Client: Which surface of the target does this binder cover?

Consultant: A mostly helical patch on an arthropod COP9 signalosome complex subunit 8, where exposed leucines and a proline lie among charged and polar side chains. The binder, 66 residues long, lays two helices across it.

Client: Here are the sequences.

Target: MDMISNYKSLVSNLERQELNAAMNGPASPQIYGQLLAIYLLINDLPNAKLLWKRIPNEIKQSNPEIQAVWNVGVKLFKRELSDIYSLVDSVEWPLHLKNIMNCIKEATRNRMLNLIGKAYSYIRLDDVSSFLGYDETQTIEKIHALGWQYDCETRFVTPKKMPNTMDDSSNSTLDELMIKLTELVSFLEN

Starting binder: GMTLKERAEIKRDDTAALKAEYEQELAELQAAGDPADADEILQAKLSIMRLQSKYNEYEQIIAENS

Here is the predicted structure of the unmutated complex.
């Protein structure tokens, strides 16, 4: 609720600014770029598509960073999440977009971690590194922080399984509640 | 230039058009009944919800400027 709630307020502010654009023309390129990037960050892909359609072509042509944001969006639409990291890193983002685009990388990484945890009982470290856009050291640090098992002899990772019973310790009950809240927020936001 | 109300009306209508596209996609996925489409069905439902919310926001702006 925290980070997503903050970005919802920013989205509303930018949308108001776009609607209230100066009497003399379209909204500023910075408003379009930030709004497009924030829609991608909160995974509001339909509104990102609508925005892309309404941005004037001369603004797209004069402001290549907006096209670069859209290129990241295309990867998100195609669910090619592993390509996001290098794509974002290959662009010199202007100051007004840099933090948002870095947040998109981190949100993508977290989404990929959730997918790996659901899809695999057993996965090679190298594949985890590729999915997360991390080197080996970063990957090992991340999976250890998550409580996932890593066998350095075989180089296989075992994602942590969620407890099946509510009769475990209070920590098990809290973990299940957090999962349900996360799923509800994803359903409502995504 | 256009008024605020007129700009909101255009955005509302574009939103409705895209929502209709997702509603058609959802209907096709549900008719196929393939369990492998579960994630696509969820994504279509979420897209429809987001677009309905945006449609309602534009409707409110239109009403406030009528």
């Amino acid at each position: 609720m925290d980070m997503i709630s903050n970005y919802k307020s920013l989205v509303s502010n930018l949308e108001r600014q776009e609607l209230n654009a100066a009497m003399n023309g379209p909204a500023s390129p910075q408003i379009y770029g930030q709004l497009l990037a924030i829609y991608l960050l909160i995974n509001d892909l339909p509104n990102a598509k609508l925005l892309w359609k309404r941005i004037p072509n001369e603004i797209k042509q004069s402001n290549p960073e907006i096209q670069a944001v859209w290129n990241v969006g295309v990867k998100l639409f195609k669910r090619e999440l592993s390509d996001i990291y290098s794509l974002v890193d290959s662009v010199e983002w202007p100051l007004h977009l840099k933090n948002i685009m870095n947040c998109i990388k981190e949100a993508t990484r977290n989404r990929m971690l959730n997918l790996i945890g659901k899809a695999y009982s057993y996965i090679r470290l190298d594949d985890v590194s590729s999915f997360l856009g991390y080197d080996e050291t970063q990957t090992i640090e991340k999976i250890h922080a998550l409580g996932w098992q890593y066998d350095c002899e075989t180089r296989f990772v075992t994602p942590k399984k969620m407890p099946n019973t509510m009769d475990d310790s209070s920590n098990s009950t809290l973990d299940e509640l957090m999962i349900k809240l996360t799923e509800l927020v994803s359903f409502l936001e995504n | 230039g256009m008024t605020l109300k007129e700009r909101a009306e255009i955005k509302r209508d574009d939103t409705a058009a895209l929502k209709a596209e997702y509603e058609q996609e959802l209907a096709e996925l549900q008719a196929a009944g393939d369990p492998a489409d579960a994630d696509e069905i969820l994504q279509a439902k979420l897209s429809i919800m987001r677009l309905q919310s945006k449609y309602n926001e534009y409707e409110q702006i239109i009403a406030e400027n009528s």

How should I read the comparisons?

Consultant: Every structure and every change in binding is a prediction, with nothing measured. Each variant is built on the template, meaning the best design so far, and is compared with it.

Client: What happens with E57K, in the binder's second helix?

Consultant: Computed binding goes down. The binder's E57 lies near the target's E15, so replacing one of two negative charges with a positive one looks attractive. Yet the lysine variant cannot be placed on the target with confidence, which leaves no contacts to explain the loss. The starting design remains the template.

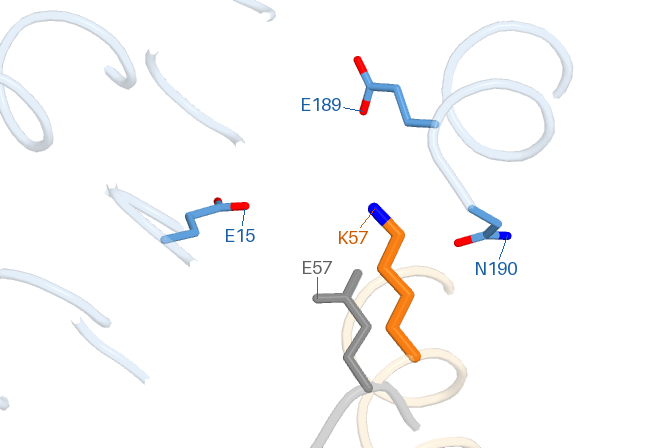
Binder edit E57K near target E15, E189 and N190, with the old side chain in gray, the new one in orange and target residues in blue. Here and below, any dashes link polar atoms that lie close in one sampled model; the description keeps to bonds found in a majority of the models.

Client: And R7V, early in the first helix?

Consultant: That gives a large predicted gain. The arginine rests against the target's L19 and hydrogen bonds to its backbone. With valine the binder shifts, and position 7 meets the target's A22 and M23. The binder's L4 also reaches M23, and its M2 forms a backbone-to-backbone hydrogen bond with that same residue. A compact nonpolar side chain probably lets this whole end of the binder settle onto a hydrophobic patch. R7V joins the template.

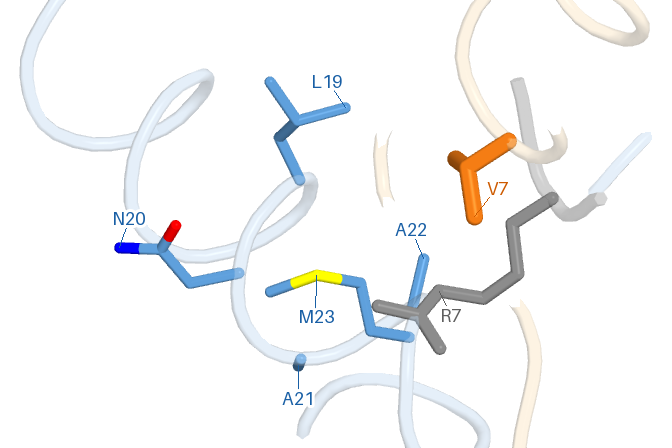
Binder edit R7V beside target L19, N20, A21, A22 and M23.

Client: How about E40D with L46D, both in the second helix?

Consultant: The pair is strongly favored by the calculation, and both edits are carried forward. The contacts do not show why. Binder position 40 has no steady partner in this comparison, whichever acid it holds, while L46 gives up a contact with the target's M178 on becoming aspartate. That hydrophobic contact appears dispensable, but neither edit can be credited separately.

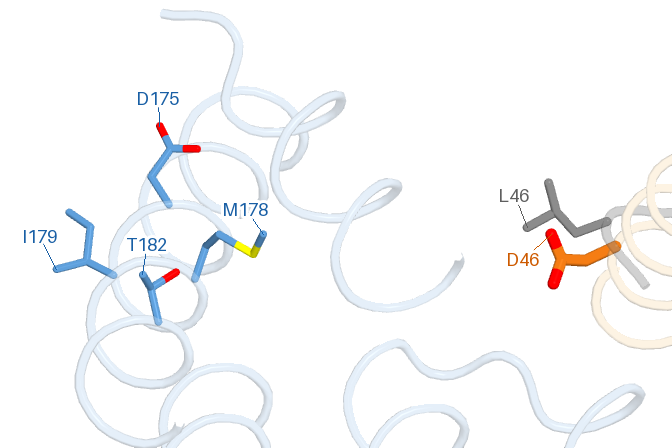
Binder edit L46D with target D175, M178, I179 and T182.

Client: What about two new leucines, D14L in the first helix and S47L in the second?

Consultant: The variant comes out far behind in the prediction. In the template, the binder's D14 grazes the target's L50, and its S47 sits against the target's P46. After the edits there is no reliable bound arrangement. Leucine may be too bulky for the space that serine fills beside the proline, although losing the aspartate could matter too. Neither edit is kept.

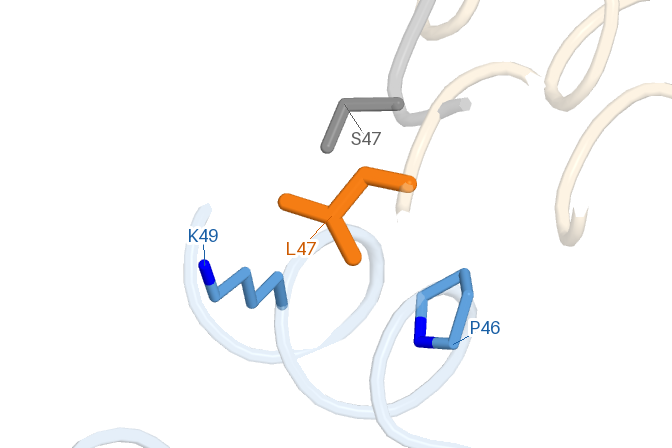
Binder edit S47L near target P46 and K49.

Client: Suppose L18K, in the first helix, is combined with E57R.

Consultant: Computed binding drops sharply, so the template stands. The binder's L18 normally covers the target's P46 and L50, and its E57 lies near the target's E15. How the variant would sit is uncertain. A charged lysine is plausibly a poor match for that nonpolar patch, but a positive residue at 57 is already disfavored on its own in E57K, so both edits may contribute.

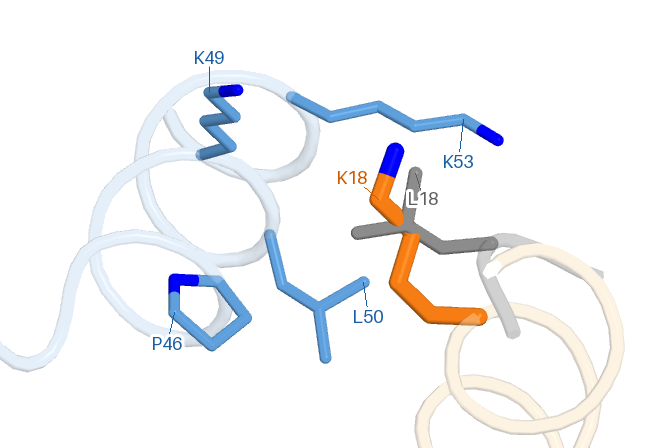
Binder edit L18K with target P46, K49, L50 and K53.

Client: What does T15M do, in the middle of the first helix?

Consultant: It brings a predicted loss and is left out. Methionine touches the target's L50 just as threonine does, and the binder's Y58 even picks up a contact with the target's L19. Nothing there accounts for the loss. The longer, more flexible side chain may simply fit less well; an added contact need not mean stronger predicted binding.

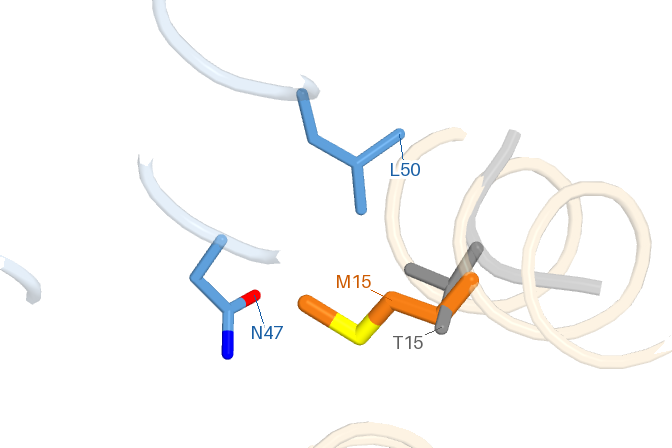
Binder edit T15M beside target N47 and L50.

Client: And K11R, one turn earlier on that helix?

Consultant: Computed binding goes up. The lysine forms a salt bridge with the target's E18 and leans on its L19, close to the positive charge of its R54. Arginine retains all of this and also lies against R54. The flat ends of two arginines can stack despite their like charges, especially with an acid nearby, so the added packing may explain the gain. K11R enters the template.

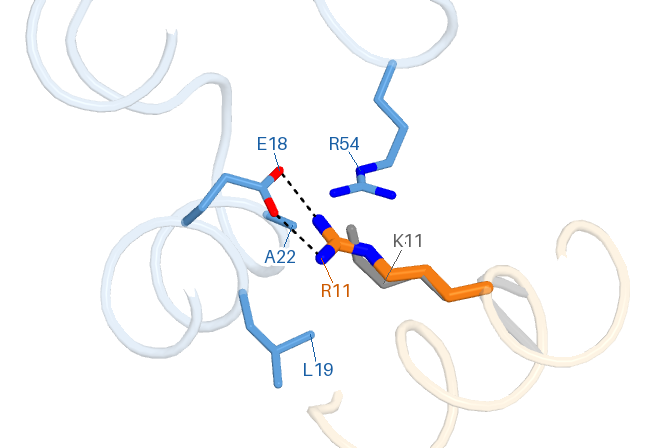
Binder edit K11R with target E18, L19, A22 and R54, the old binder overlaid on the new pose.

Client: How does T15E fare together with L51H, in the second helix?

Consultant: It is heavily disfavored by the calculation. The binder's T15 contacts the target's L50, and its L51 contacts the target's P46, whereas the variant has no trustworthy placement. Both edits put more polar groups against nonpolar surface, where shedding water is likely to be costly. Their shares cannot be separated, and both are dropped.

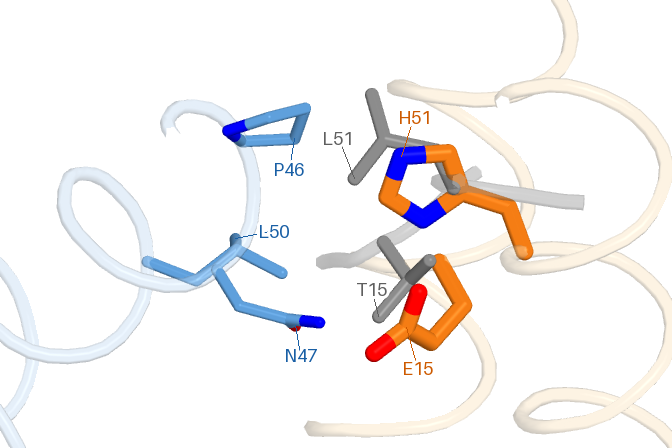
Binder edits L51H and T15E around target P46, N47 and L50.

Client: What about R11L with E57T, one edit on each helix?

Consultant: A predicted loss, which leaves the template as it is. Leucine at 11 still touches the target's R54 but loses the salt bridge to E18 and the contact with L19. Threonine at 57 removes the like-charge pairing with the target's E15 and finds no lasting partner, while the binder's L51 gains a contact with the target's L50. The missing salt bridge is a reasonable suspect, though this pair does not isolate it.

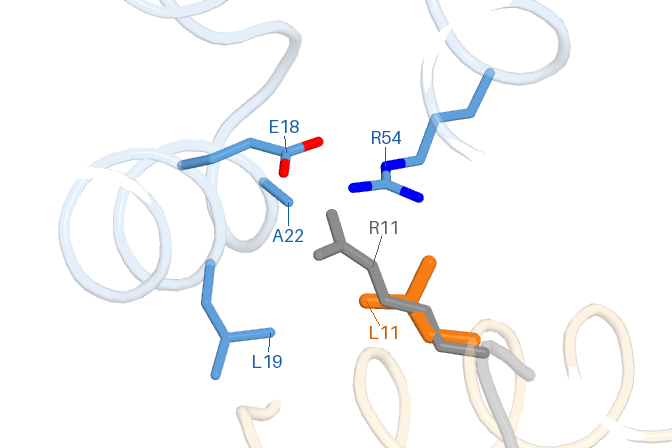
Binder edit R11L with target E18, L19, A22 and R54.

Client: And L18F with K54L, in the second helix?

Consultant: Computed binding is about unchanged. Phenylalanine keeps the contacts with the target's P46 and L50 and adds K49. Leucine at 54 stays against the target's N47 but cannot form the lysine's salt bridge to E15. Elsewhere, binder L4 leaves target M23, binder S47 leaves target P46, and binder E57 is no longer near target E15. Gains and losses may cancel, or each may be small. The edits are not adopted.

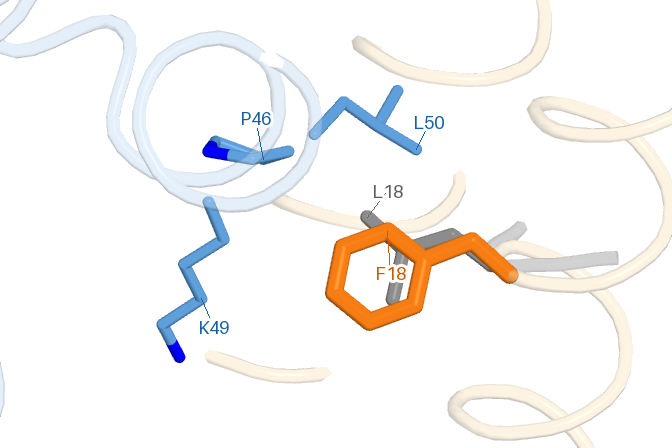
Binder edit L18F beside target P46, K49 and L50.

Client: What comes of L42Y and I61M, toward opposite ends of the second helix?

Consultant: The variant comes out roughly level in the prediction and is not retained. Binder position 42 makes no steady contact as either leucine or tyrosine. At 61, methionine rests on the target's L19, which isoleucine only brushes, but the hydrogen bond between binder Q43 and target R79 disappears. Closer packing at this edge brings no net benefit in this combination.

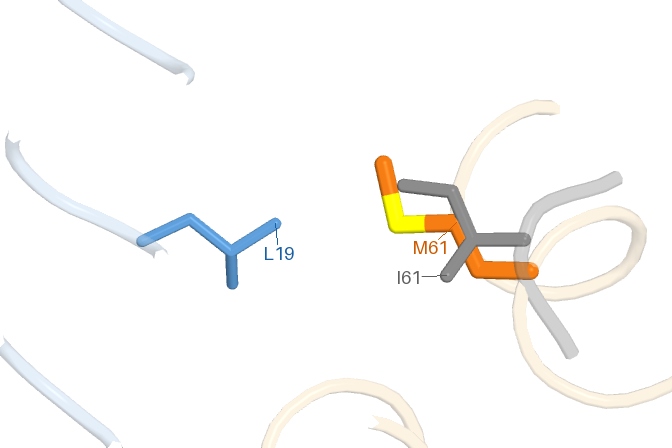
Binder edit I61M next to target L19.

Client: How about M2K, in the opening loop, with D39E in the second helix?

Consultant: There is no clear predicted gain or loss, so the template holds. Lysine at 2 preserves the hydrogen bond to the target's M23, as makes sense for a bond between backbones. The longer glutamate at 39 lies against the target's R79, which aspartate hardly reaches, but that does not move the pair ahead.

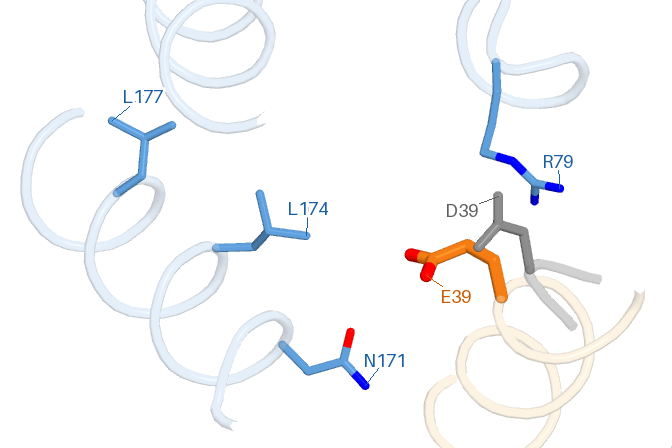
Binder edit D39E with target R79, N171, L174 and L177.

Client: And L18Y together with R50K, in the second helix?

Consultant: The calculation rates them about even with the template, and neither is carried forward. Tyrosine, like phenylalanine, covers the target's P46 and L50 and extends to K49. Lysine at 50 does what arginine does, hydrogen bonding to the backbone of the target's N43 and lying along its D44 and P46. Each replacement seems to preserve the chemistry its site needs.

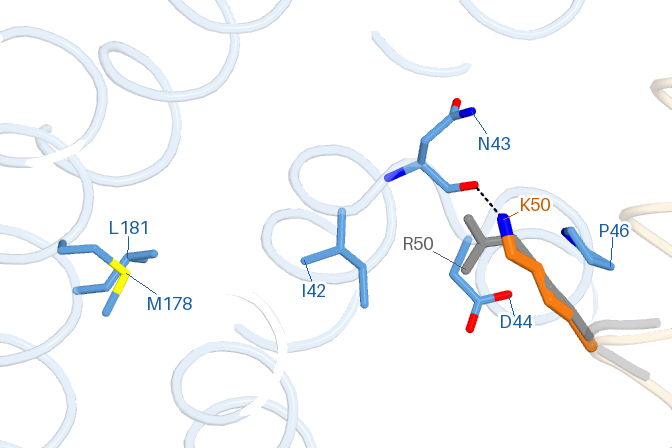
Binder edit R50K with target I42, N43, D44, P46, M178 and L181.

Client: What does Y22V do, farther along the first helix?

Consultant: Computed binding stays much the same. The tyrosine hydrogen bonds to the target's K49, while valine has no persistent contact. That bond apparently contributes little, perhaps because water can satisfy both partners about as well. The template keeps Y22.

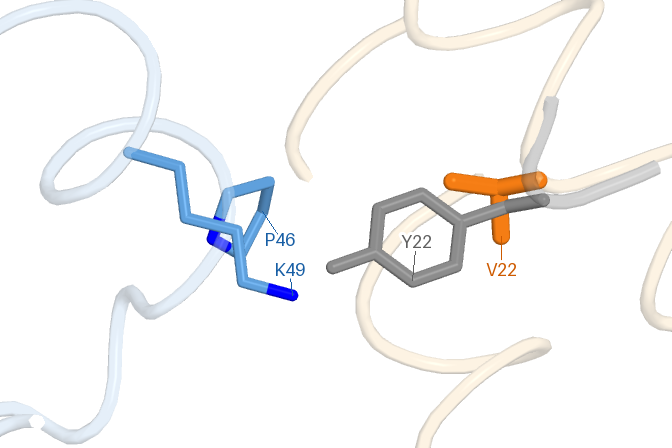
Binder edit Y22V near target P46 and K49.

Client: And L18M by itself?

Consultant: It is neither favored nor disfavored by the calculation, so leucine stays. Methionine contacts the target's P46 and L50 and stretches to K49 and K53 as well. Taken with the other variants here, this suggests that nonpolar cover for P46 and L50 is what counts, and that extra reach adds little.

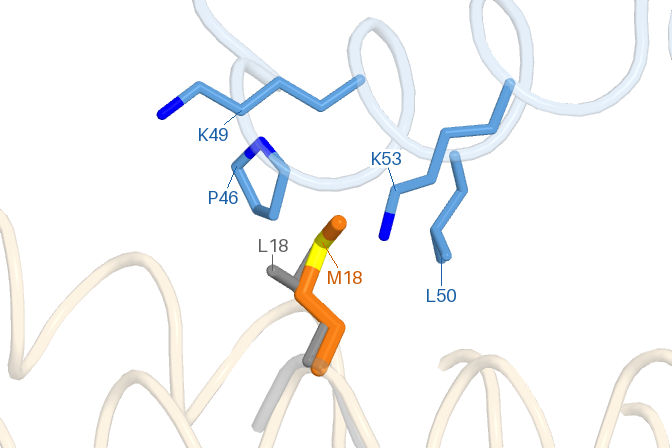
Binder edit L18M with target P46, K49, L50 and K53.

Client: Which design is best overall?

Consultant: The one carrying R7V, K11R, E40D and L46D, which comes out far ahead of the start in the prediction. Its interface is modelled with confidence. In that model the binder's V7 also touches the target's L19, and its D40 forms a salt bridge with the target's R79. That bridge is not steady when E40D first appears, so it is only a tentative explanation for that variant's gain.

Final binder: GMTLKEVAEIRRDDTAALKAEYEQELAELQAAGDPADADDILQAKDSIMRLQSKYNEYEQIIAENS

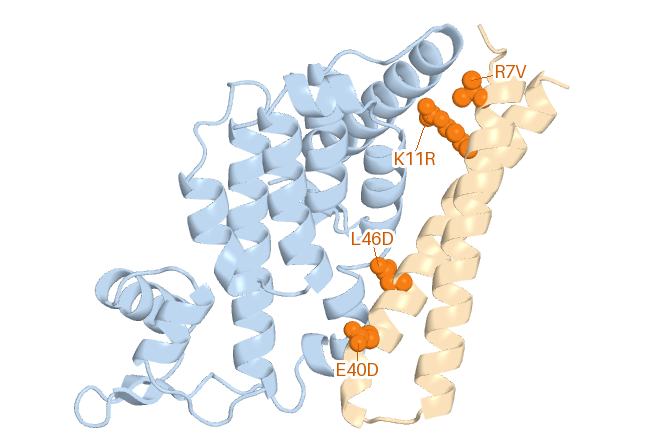
The whole final complex, with the target in pale blue, the binder in pale orange and side chains that differ from the start as orange spheres.

Client: So what does this target want from a binder?

Consultant: The predictions favor well-fitted cover for two nonpolar patches. At the target's L19, A22 and M23, that means a compact valine at binder position 7, supported by L4 and a backbone hydrogen bond from position 2. At the target's P46 and L50, it means the binder's small T15 and S47, its L51, and a hydrophobic residue at 18, where methionine also serves and aromatic rings are tolerated in paired edits.

Around those patches, they favor arginine at binder position 11, facing the target's E18. The best design also has a long positive side chain at 50 reaching the backbone of target N43, K54 paired with target E15, and aspartates at 40 and 46, which are favored as a pair. The binder's side chains at 2 and 22 appear to matter little.

The calculation disfavors arginine at binder position 7, methionine at 15 and lysine at 57, despite the target acid near that lysine. On the weaker evidence of paired edits, it also argues against charge at 15 or 18, histidine at 51, and leucine at 11, 14 or 47.